# Side-chain replacements in a minibinder for acetaldehyde dehydrogenase

The target was acetaldehyde dehydrogenase from Paracoccaceae.

Target sequence: MEATDAARALLAAIVADHGPVLLILSGGCCDGTAPMCYPEGEFLLAPDDLRIGAVDGAAVYLPAGLAPLWQGGLTLDAVPGRGGGVFSLDNGREAHFVARSAVCLKP

Starting binder: GPHYHFKSLEALVDAIEEIFRTSGLSKKAEERYLKVKEAAKDPAVFYRDALDVFANLVRMRDAKRAAQ

Co-folded model of the target and the binder:
């Protein structure tokens, strides 16, 4: 799946610090929704989560109930600033992940 | 997904910890949850994000029960 250079750089930094990770959209339906980045494990991945792709070896998941909202595709991006949820590995970093809709991507 | 609401952060925390205690889910996941809870500085922000944790734990517990 598509990812910007900013997202790939943030992901690489997190993997260097924490080892293998996954990404999952836990909520939201629009461009700019923040995916969560978690260590690989059972904690935050339910059996009905759909694997929609991977970025540099990190699998990307979407709860089945959200799939209709992202029919146009998803690009992984990252933006400057402290963001990410408190359980996400991008929390407290200088950048945080955002999901971009292929239909509504910003320039 | 289902919307969950709790009267207090304590009620949400109790519910999360009960699922970990009763469902045999990953110890690594529980340890990470406890580390984040201990480090939390803003209760409203923690509550918001812990609701997502609770929702995922319920889905994992229900899936495990269905698989027997």
């Amino acid at each position: 799946m598509e990812a910007t250079d900013a997202a790939r750089a943030l992901l690489a930094a997190i993997v260097a610090d924490h080892g293998p990770v996954l990404l999952i959209l836990s909520g939201g339906c629009c461009d700019g929704t923040a995916p969560m980045c978690y260590p690989e494990g059972e904690f935050l991945l339910a059996p009905d989560d759909l694997r929609i792709g991977a970025v540099d070896g990190a699998a990307v998941y979407l709860p089945a109930g959200l799939a209709p909202l992202w029919q146009g595709g998803l690009t992984l991006d990252a933006v400057p600033g402290r963001g990410g949820g408190v359980f996400s590995l991008d929390n407290g970093r200088e950048a945080h992940f955002v999901a971009r809709s292929a239909v509504c991507l910003k320039p | 997904g289902p919307h969950y609401h709790f009267k207090s952060l304590e009620a949400l925390v109790d519910a999360i910890e009960e699922i970990f205690r009763t469902s045999g889910l990953s110890k690594k996941a529980e340890e990470r949850y406890l580390k984040v809870k201990e480090a939390a500085k803003d209760p409203a922000v923690f509550y918001r994000d812990a609701l997502d944790v609770f929702a995922n734990l319920v889905r994992m517990r229900d899936a495990k029960r269905a698989a027997q």

Every structure and outcome here is a computed prediction, not a laboratory measurement.

## Candidate 1: A29R, V36I and V45A

In the binder's second helix, A29R replaced an alanine resting on target Phe43, and V36I a valine against target Val86 and Phe87. V45A, in the third helix, shortened a residue that grazed target Val86.

The candidate outperformed the starting design in silico and became the incumbent. Arg29 hydrogen-bonded to the backbone of target Glu42, while Ile36 and Ala45 kept the old contacts. The binder also shifted, bringing its Asn56 onto target Phe43 and its Arg59 into a hydrogen bond with the backbone of target Leu44, though Arg59 lost a salt bridge. The new backbone bonds may explain the gain.

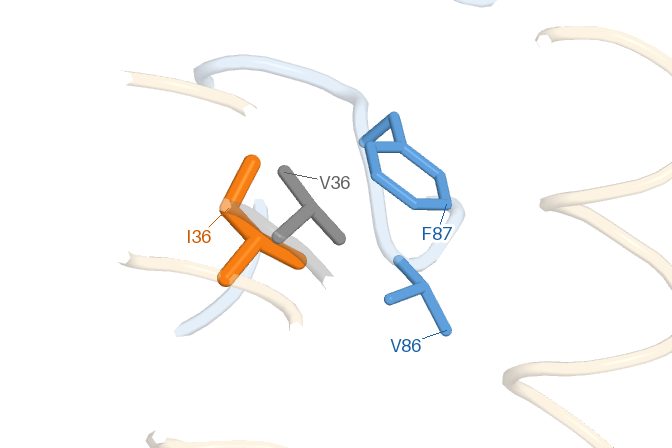
V36I beside target Val86 and Phe87, with the old side chain gray, the new one orange and target residues blue. Only one of the repeated predictions is pictured each time, with dashes for its possible hydrogen bonds; the text follows the consensus of the predictions, so the two can differ.

## Candidate 2: A45V and A50R

A45V restored the valine at the interface's edge near target Val86. A50R replaced a third-helix alanine lying against target Phe87.

The pair was computed to be strongly unfavorable, with no reliable binding arrangement. Since the starting design had accommodated Val45, Arg50 was the likelier culprit: a long, charged side chain would fit poorly in a tight, nonpolar spot.

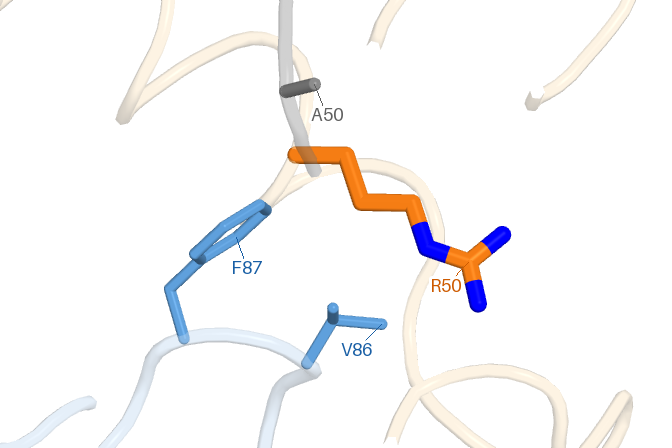
A50R with target Val86 and Phe87.

## Candidate 3: R59V and M60Y

Late in the binder's third helix, R59V replaced an arginine that touched target Leu44 and Ala46 and bonded to the Leu44 backbone. M60Y replaced a methionine that also leaned on Leu44.

This candidate underperformed the incumbent by a wide margin in silico. Tyr60 still met target Leu44, but Val59 reached only target Ala46. Valine's side chain cannot donate a hydrogen bond, so losing that link probably hurt, although the bulkier tyrosine may have contributed.

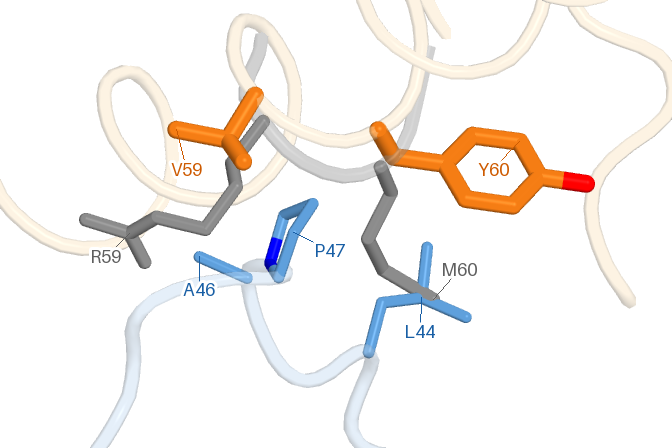
R59V and M60Y near target Leu44, Ala46 and Pro47, with the old binder laid onto the new pose.

## Candidate 4: A50W and M60Y

A50W put tryptophan where the binder's alanine met target Phe87, and M60Y again replaced the methionine on target Leu44.

The combination was predicted to destabilize the complex severely. Both rings touched the same partners as their predecessors, but the binder moved. Its Phe46 slid from target Phe87 to Val86, and its Arg59 let go of target Leu44. Binder Asp52 gained a hydrogen bond to target Ser26, apparently too little to compensate for making room for the rings.

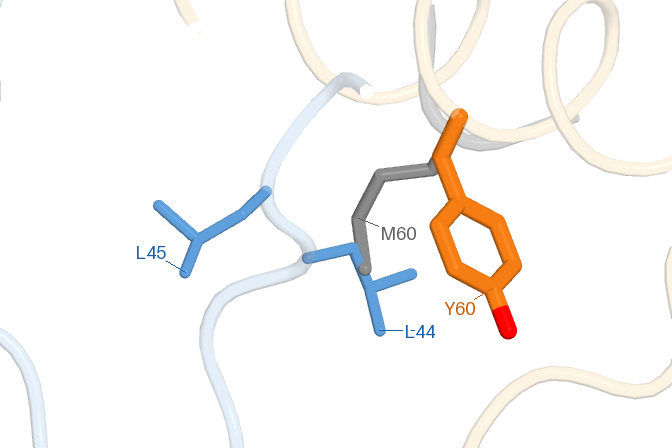
M60Y near target Leu44 and Leu45, with the old binder laid onto the new pose.

## Candidate 5: N56R and M60L

N56R replaced a third-helix asparagine that lay on target Phe43 and hydrogen-bonded to the backbone of target Leu44. M60L exchanged the methionine on Leu44 for a branched side chain.

The predicted effect was highly deleterious, and the binder found no convincing position. A short amide can bond to a nearby backbone where arginine might overshoot, though leucine's share of the loss was unknown.

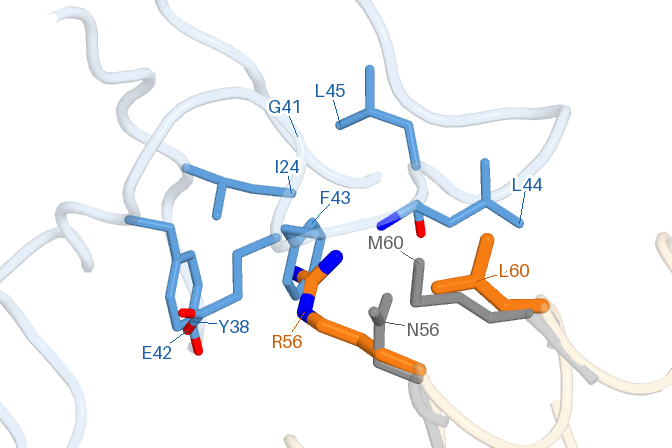
N56R and M60L near target Glu42, Phe43 and Leu44, with the variant laid onto the earlier design's pose.

## Candidate 6: R32L and V53F

R32L removed a second-helix arginine that touched target Pro39, formed a salt bridge with target Glu42 and bonded to the backbone of target Phe87. V53F enlarged a third-helix valine against the same phenylalanine.

In silico, the candidate badly underperformed, yielding no trustworthy complex. Leucine could supply neither polar interaction, and a ring at position 53 may have crowded target Phe87.

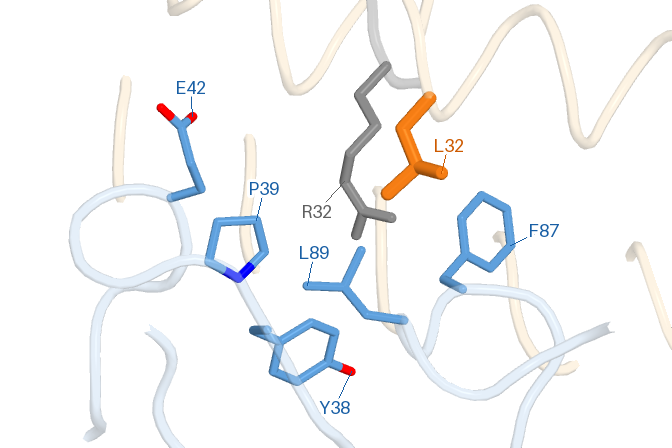
R32L with target Pro39, Glu42, Phe87 and Leu89.

## Candidate 7: R29Q and A39E

R29Q replaced the binder arginine that touched target Glu42 and bonded to its backbone. A39E changed a second-helix alanine with no consistent target contact.

These replacements were predicted to be beneficial, and both were carried forward. Gln29 kept the arginine's interactions, suggesting that a hydrogen-bond donor sufficed without a positive charge. Binder Asn56 gained a bond to the target's Glu42 backbone and binder Met60 settled against Glu42, although binder Arg59 lost its packing on target Leu44. Glu39 made no lasting contact. The closer fit around Glu42 may have helped, but neither replacement could be credited alone.

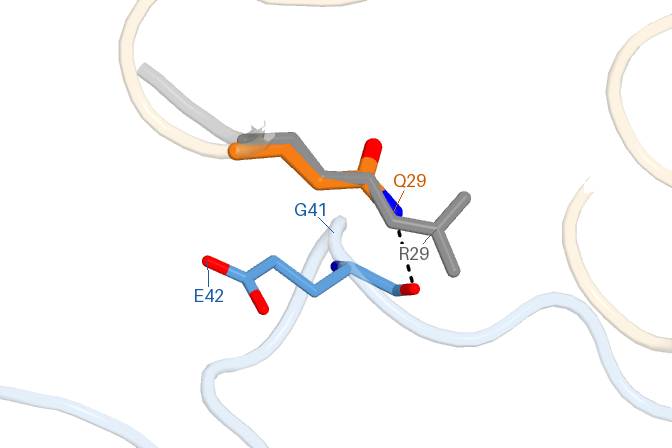
R29Q with target Gly41 and Glu42.

## Candidate 8: K35R and I36M

In the binder's second helix, K35R replaced a lysine with no regular partner on the target, and I36M replaced the isoleucine against target Val86 and Phe87.

The change was computed to be favorable, making this the new incumbent. Arg35 formed no persistent contact, and Met36 retained only target Phe87. Binder Arg59 recovered its packing on target Leu44, while binder Arg32 lost its bond to the target's Phe87 backbone. Flexible methionine may have fitted the ring better, but the contacts did not clearly explain the gain.

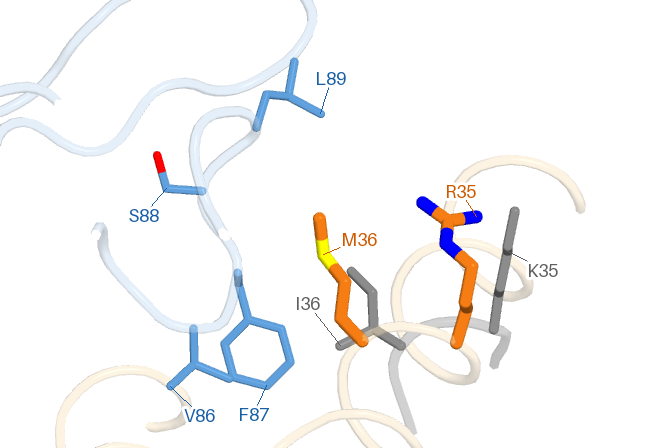
I36M and K35R near target Val86, Phe87, Ser88 and Leu89.

## Candidate 9: Q29M and M36V

Q29M replaced the binder glutamine bonded to the backbone of target Glu42. M36V returned the residue on target Phe87 to its original valine.

The pair was predicted to destabilize the complex. Met29 touched target Glu42 without a hydrogen bond, while binder Val36 reached both target Val86 and Phe87. Binder Arg32 regained its bond to the Phe87 backbone but stopped packing on Glu42. A looser hold on Glu42 was one plausible cause.

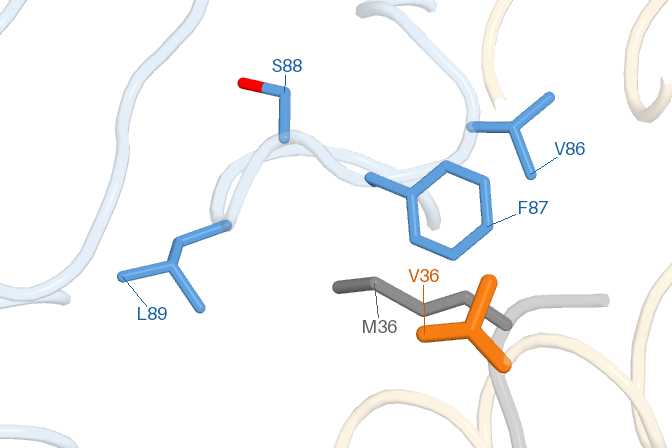
M36V with target Val86, Phe87, Ser88 and Leu89.

## Candidate 10: Q29N and F46Y

Q29N shortened the binder amide that reached the backbone of target Glu42. F46Y added a hydroxyl to a third-helix ring against target Phe87.

Together they were computed to be very unfavorable, and no dependable docking emerged. Both were chemically modest, but asparagine may have fallen short of the backbone, and the hydroxyl may have been buried without a partner.

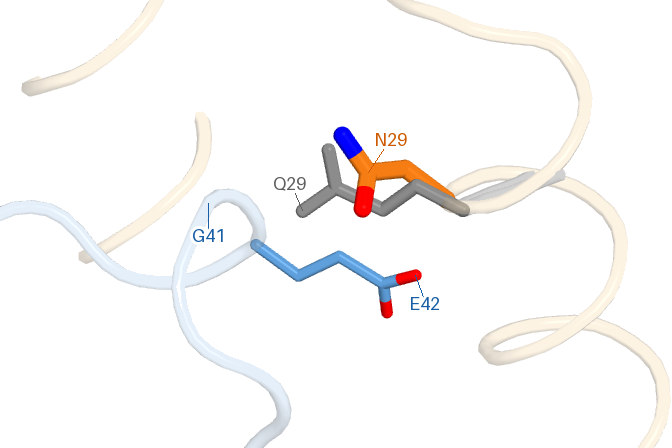
Q29N near target Gly41 and Glu42, with the variant laid onto the earlier design's pose.

## Candidate 11: Y33A, K37S and K41R

Y33A removed a second-helix ring lying on target Phe87, and K37S shortened a lysine that brushed the same residue. K41R changed a binder loop lysine with no steady hold on the target.

The prediction was sharply deleterious, leaving the binder's placement uncertain. Losing Tyr33 seemed the likeliest cause, since alanine would leave much of the target's ring uncovered.

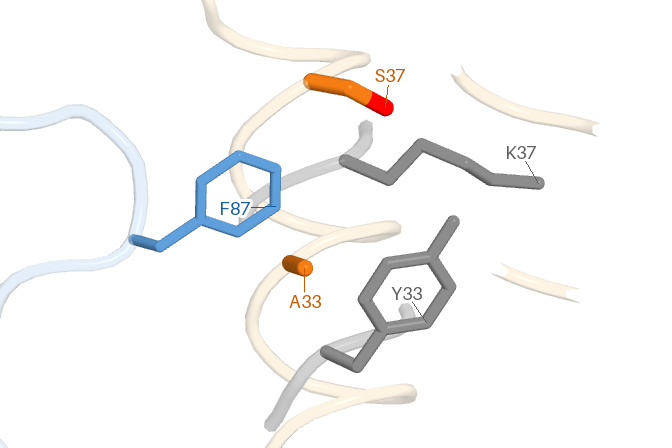
Y33A and K37S with target Phe87.

## Candidate 12: F46V, N56V and M60R

All three replacements fell in the binder's third helix. F46V shrank a ring on target Phe87, N56V removed the amide bonded to the backbones of target Glu42 and Leu44, and M60R replaced the methionine touching those two residues.

The candidate greatly underperformed in silico and had no credible bound structure. It probably sacrificed nonpolar packing and backbone bonding at once, and placing a positive charge near target Glu42 did not rescue it.

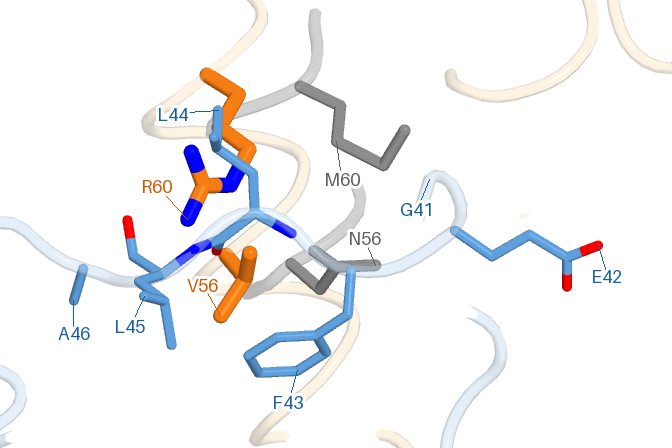
M60R and N56V near target Glu42, Phe43 and Leu44, with the variant laid onto the earlier design's pose.

## Candidate 13: G1F and Q29H

G1F added a ring to the binder's N-terminal glycine, which skimmed target Asp48. Q29H replaced the glutamine bonded to the backbone of target Glu42.

A large destabilization was predicted, with no well-defined complex. Histidine can donate a hydrogen bond, but its rigid ring may have missed the required geometry. Phenylalanine, meanwhile, offered little to an acidic neighbor.

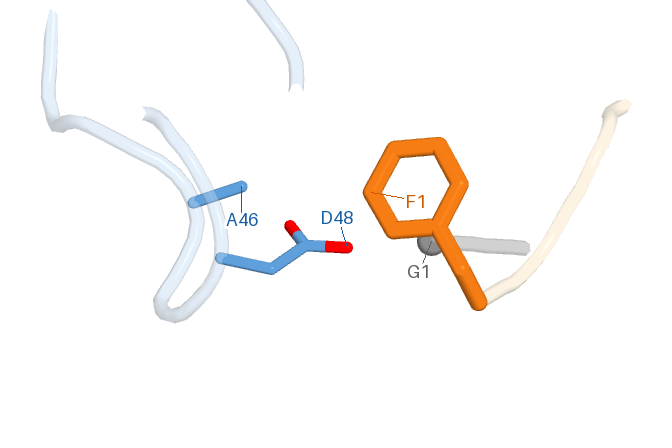
G1F near target Ala46 and Asp48, with the variant laid onto the earlier design's pose.

## Candidate 14: D49E and V53S

D49E lengthened a third-helix aspartate that lay along target Gly85, Val86 and Phe87 and bonded to the Val86 backbone. V53S made a binder contact with Phe87 smaller and polar.

The result was computed to be heavily unfavorable, and the binding mode was unresolved. Glutamate preserved the charge but may have misplaced the carboxylate, while serine offered the target's ring less nonpolar surface.

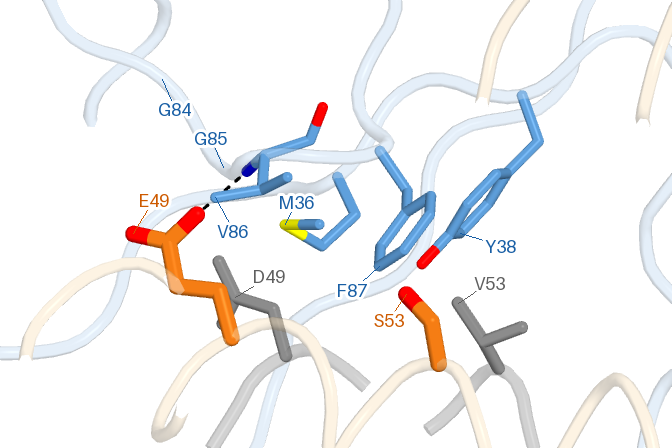
D49E and V53S near target Gly85, Val86 and Phe87.

## Candidate 15: D49T, D52Q and M60H

Along the binder's third helix, D49T replaced the aspartate bonded to the backbone of target Val86, and D52Q changed one that lightly touched target Ser26 and Tyr38. M60H replaced the methionine on target Glu42 and Leu44.

This set was predicted to be severely deleterious, again without a reliable placement. Like the glutamate before it, threonine may have failed to reproduce aspartate's fit to the target loop, though the other replacements could also have been responsible.

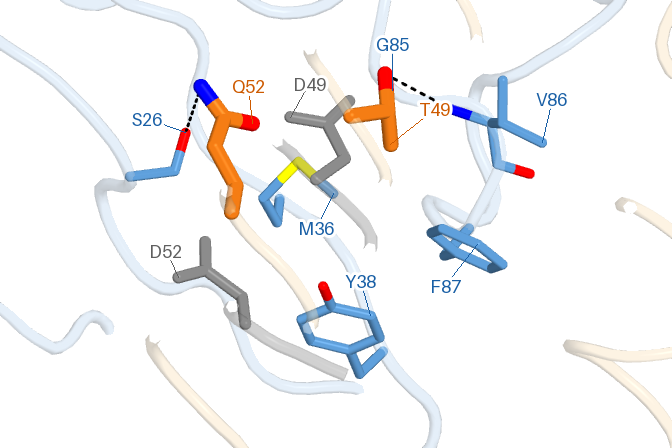
D49T and D52Q near target Ser26, Tyr38, Val86 and Phe87.

## Candidate 16: Q29Y and M36I

Q29Y put a ring in place of the binder glutamine bonded to target Glu42. M36I restored isoleucine against target Phe87.

The candidate underperformed the incumbent in silico. Tyr29 touched target Glu42 without bonding to its backbone, and Ile36 stayed on target Phe87. Binder Arg32 recovered its bond to the Phe87 backbone, but binder Met60 left Glu42 and binder Arg59 left target Leu45. As in candidate 9, the lost bond at position 29 could not be separated from the removal of binder Met36.

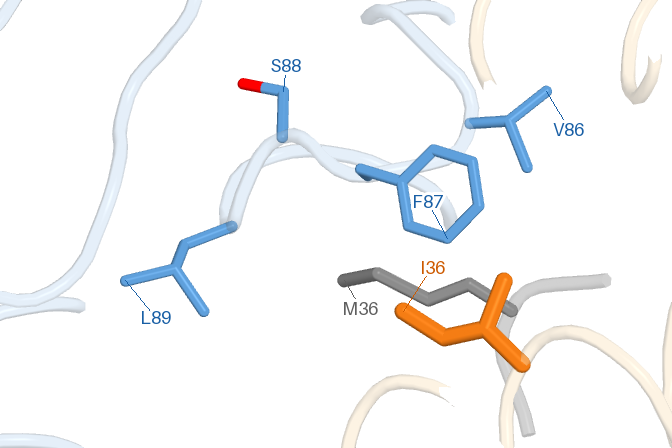
M36I with target Val86, Phe87, Ser88 and Leu89.

## Candidate 17: K28E and K41G

K28E reversed the charge of a second-helix lysine at the fringe of target Glu42. K41G removed a binder loop side chain with no sustained target contact.

The computed effect was unfavorable. Glu28 sat close to target Glu42, where like charges probably repelled. Gly41 made no lasting contact, though it may have loosened the loop.

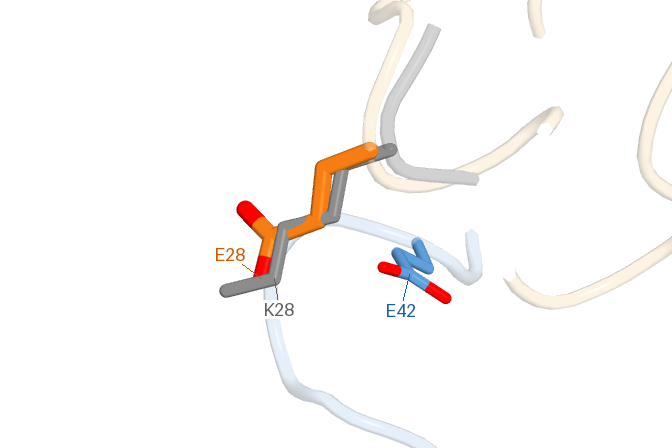
K28E with target Glu42.

## The best design and what this target wants

Candidate 8 was the best overall and far outperformed the starting design in silico, with a confidently predicted interface. It differed from the start by A29Q, K35R, V36M, A39E and V45A.

Final binder: GPHYHFKSLEALVDAIEEIFRTSGLSKKQEERYLRMKEEAKDPAAFYRDALDVFANLVRMRDAKRAAQ

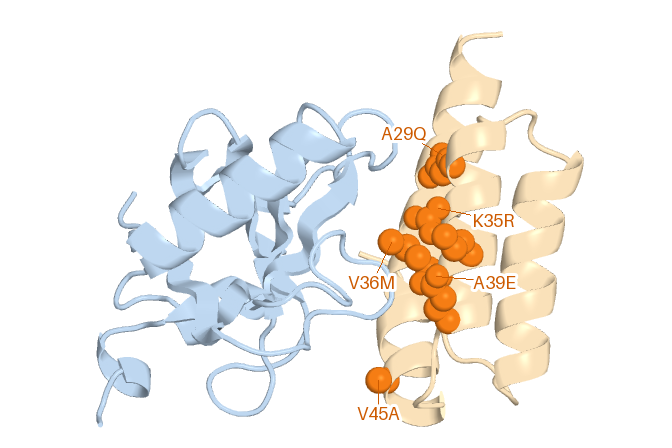
The whole final complex, with the target pale blue, the binder pale orange and the side chains that differ from the start shown as orange spheres.

The predictions favored a close, largely nonpolar pocket around target Phe87. The binder built it from aromatic Tyr33 and Phe46, flexible Met36, and small Ala50 and Val53. Beside it, the short carboxylate of binder Asp49 bonded to the backbone of target Val86.

Along the target loop from Glu42 to Ala46, the predictions favored hydrogen-bond donors of suitable reach. Binder Gln29 and Asn56 met the Glu42 backbone, and binder Asn56 and Arg59 met that of Leu44. Binder Arg32 added a salt bridge to Glu42, while the unbranched binder Met60 lay against Glu42 and Leu44.

Replacements always came in groups, so advice on single positions remains inference. The predictions argued against bulk at binder positions 50 and 53, smaller side chains at 33 and 46, and an acid at 28. They also favored keeping the binder's Arg32, Asp49, Asn56, Arg59 and Met60, and at position 29, a long, flexible donor such as glutamine.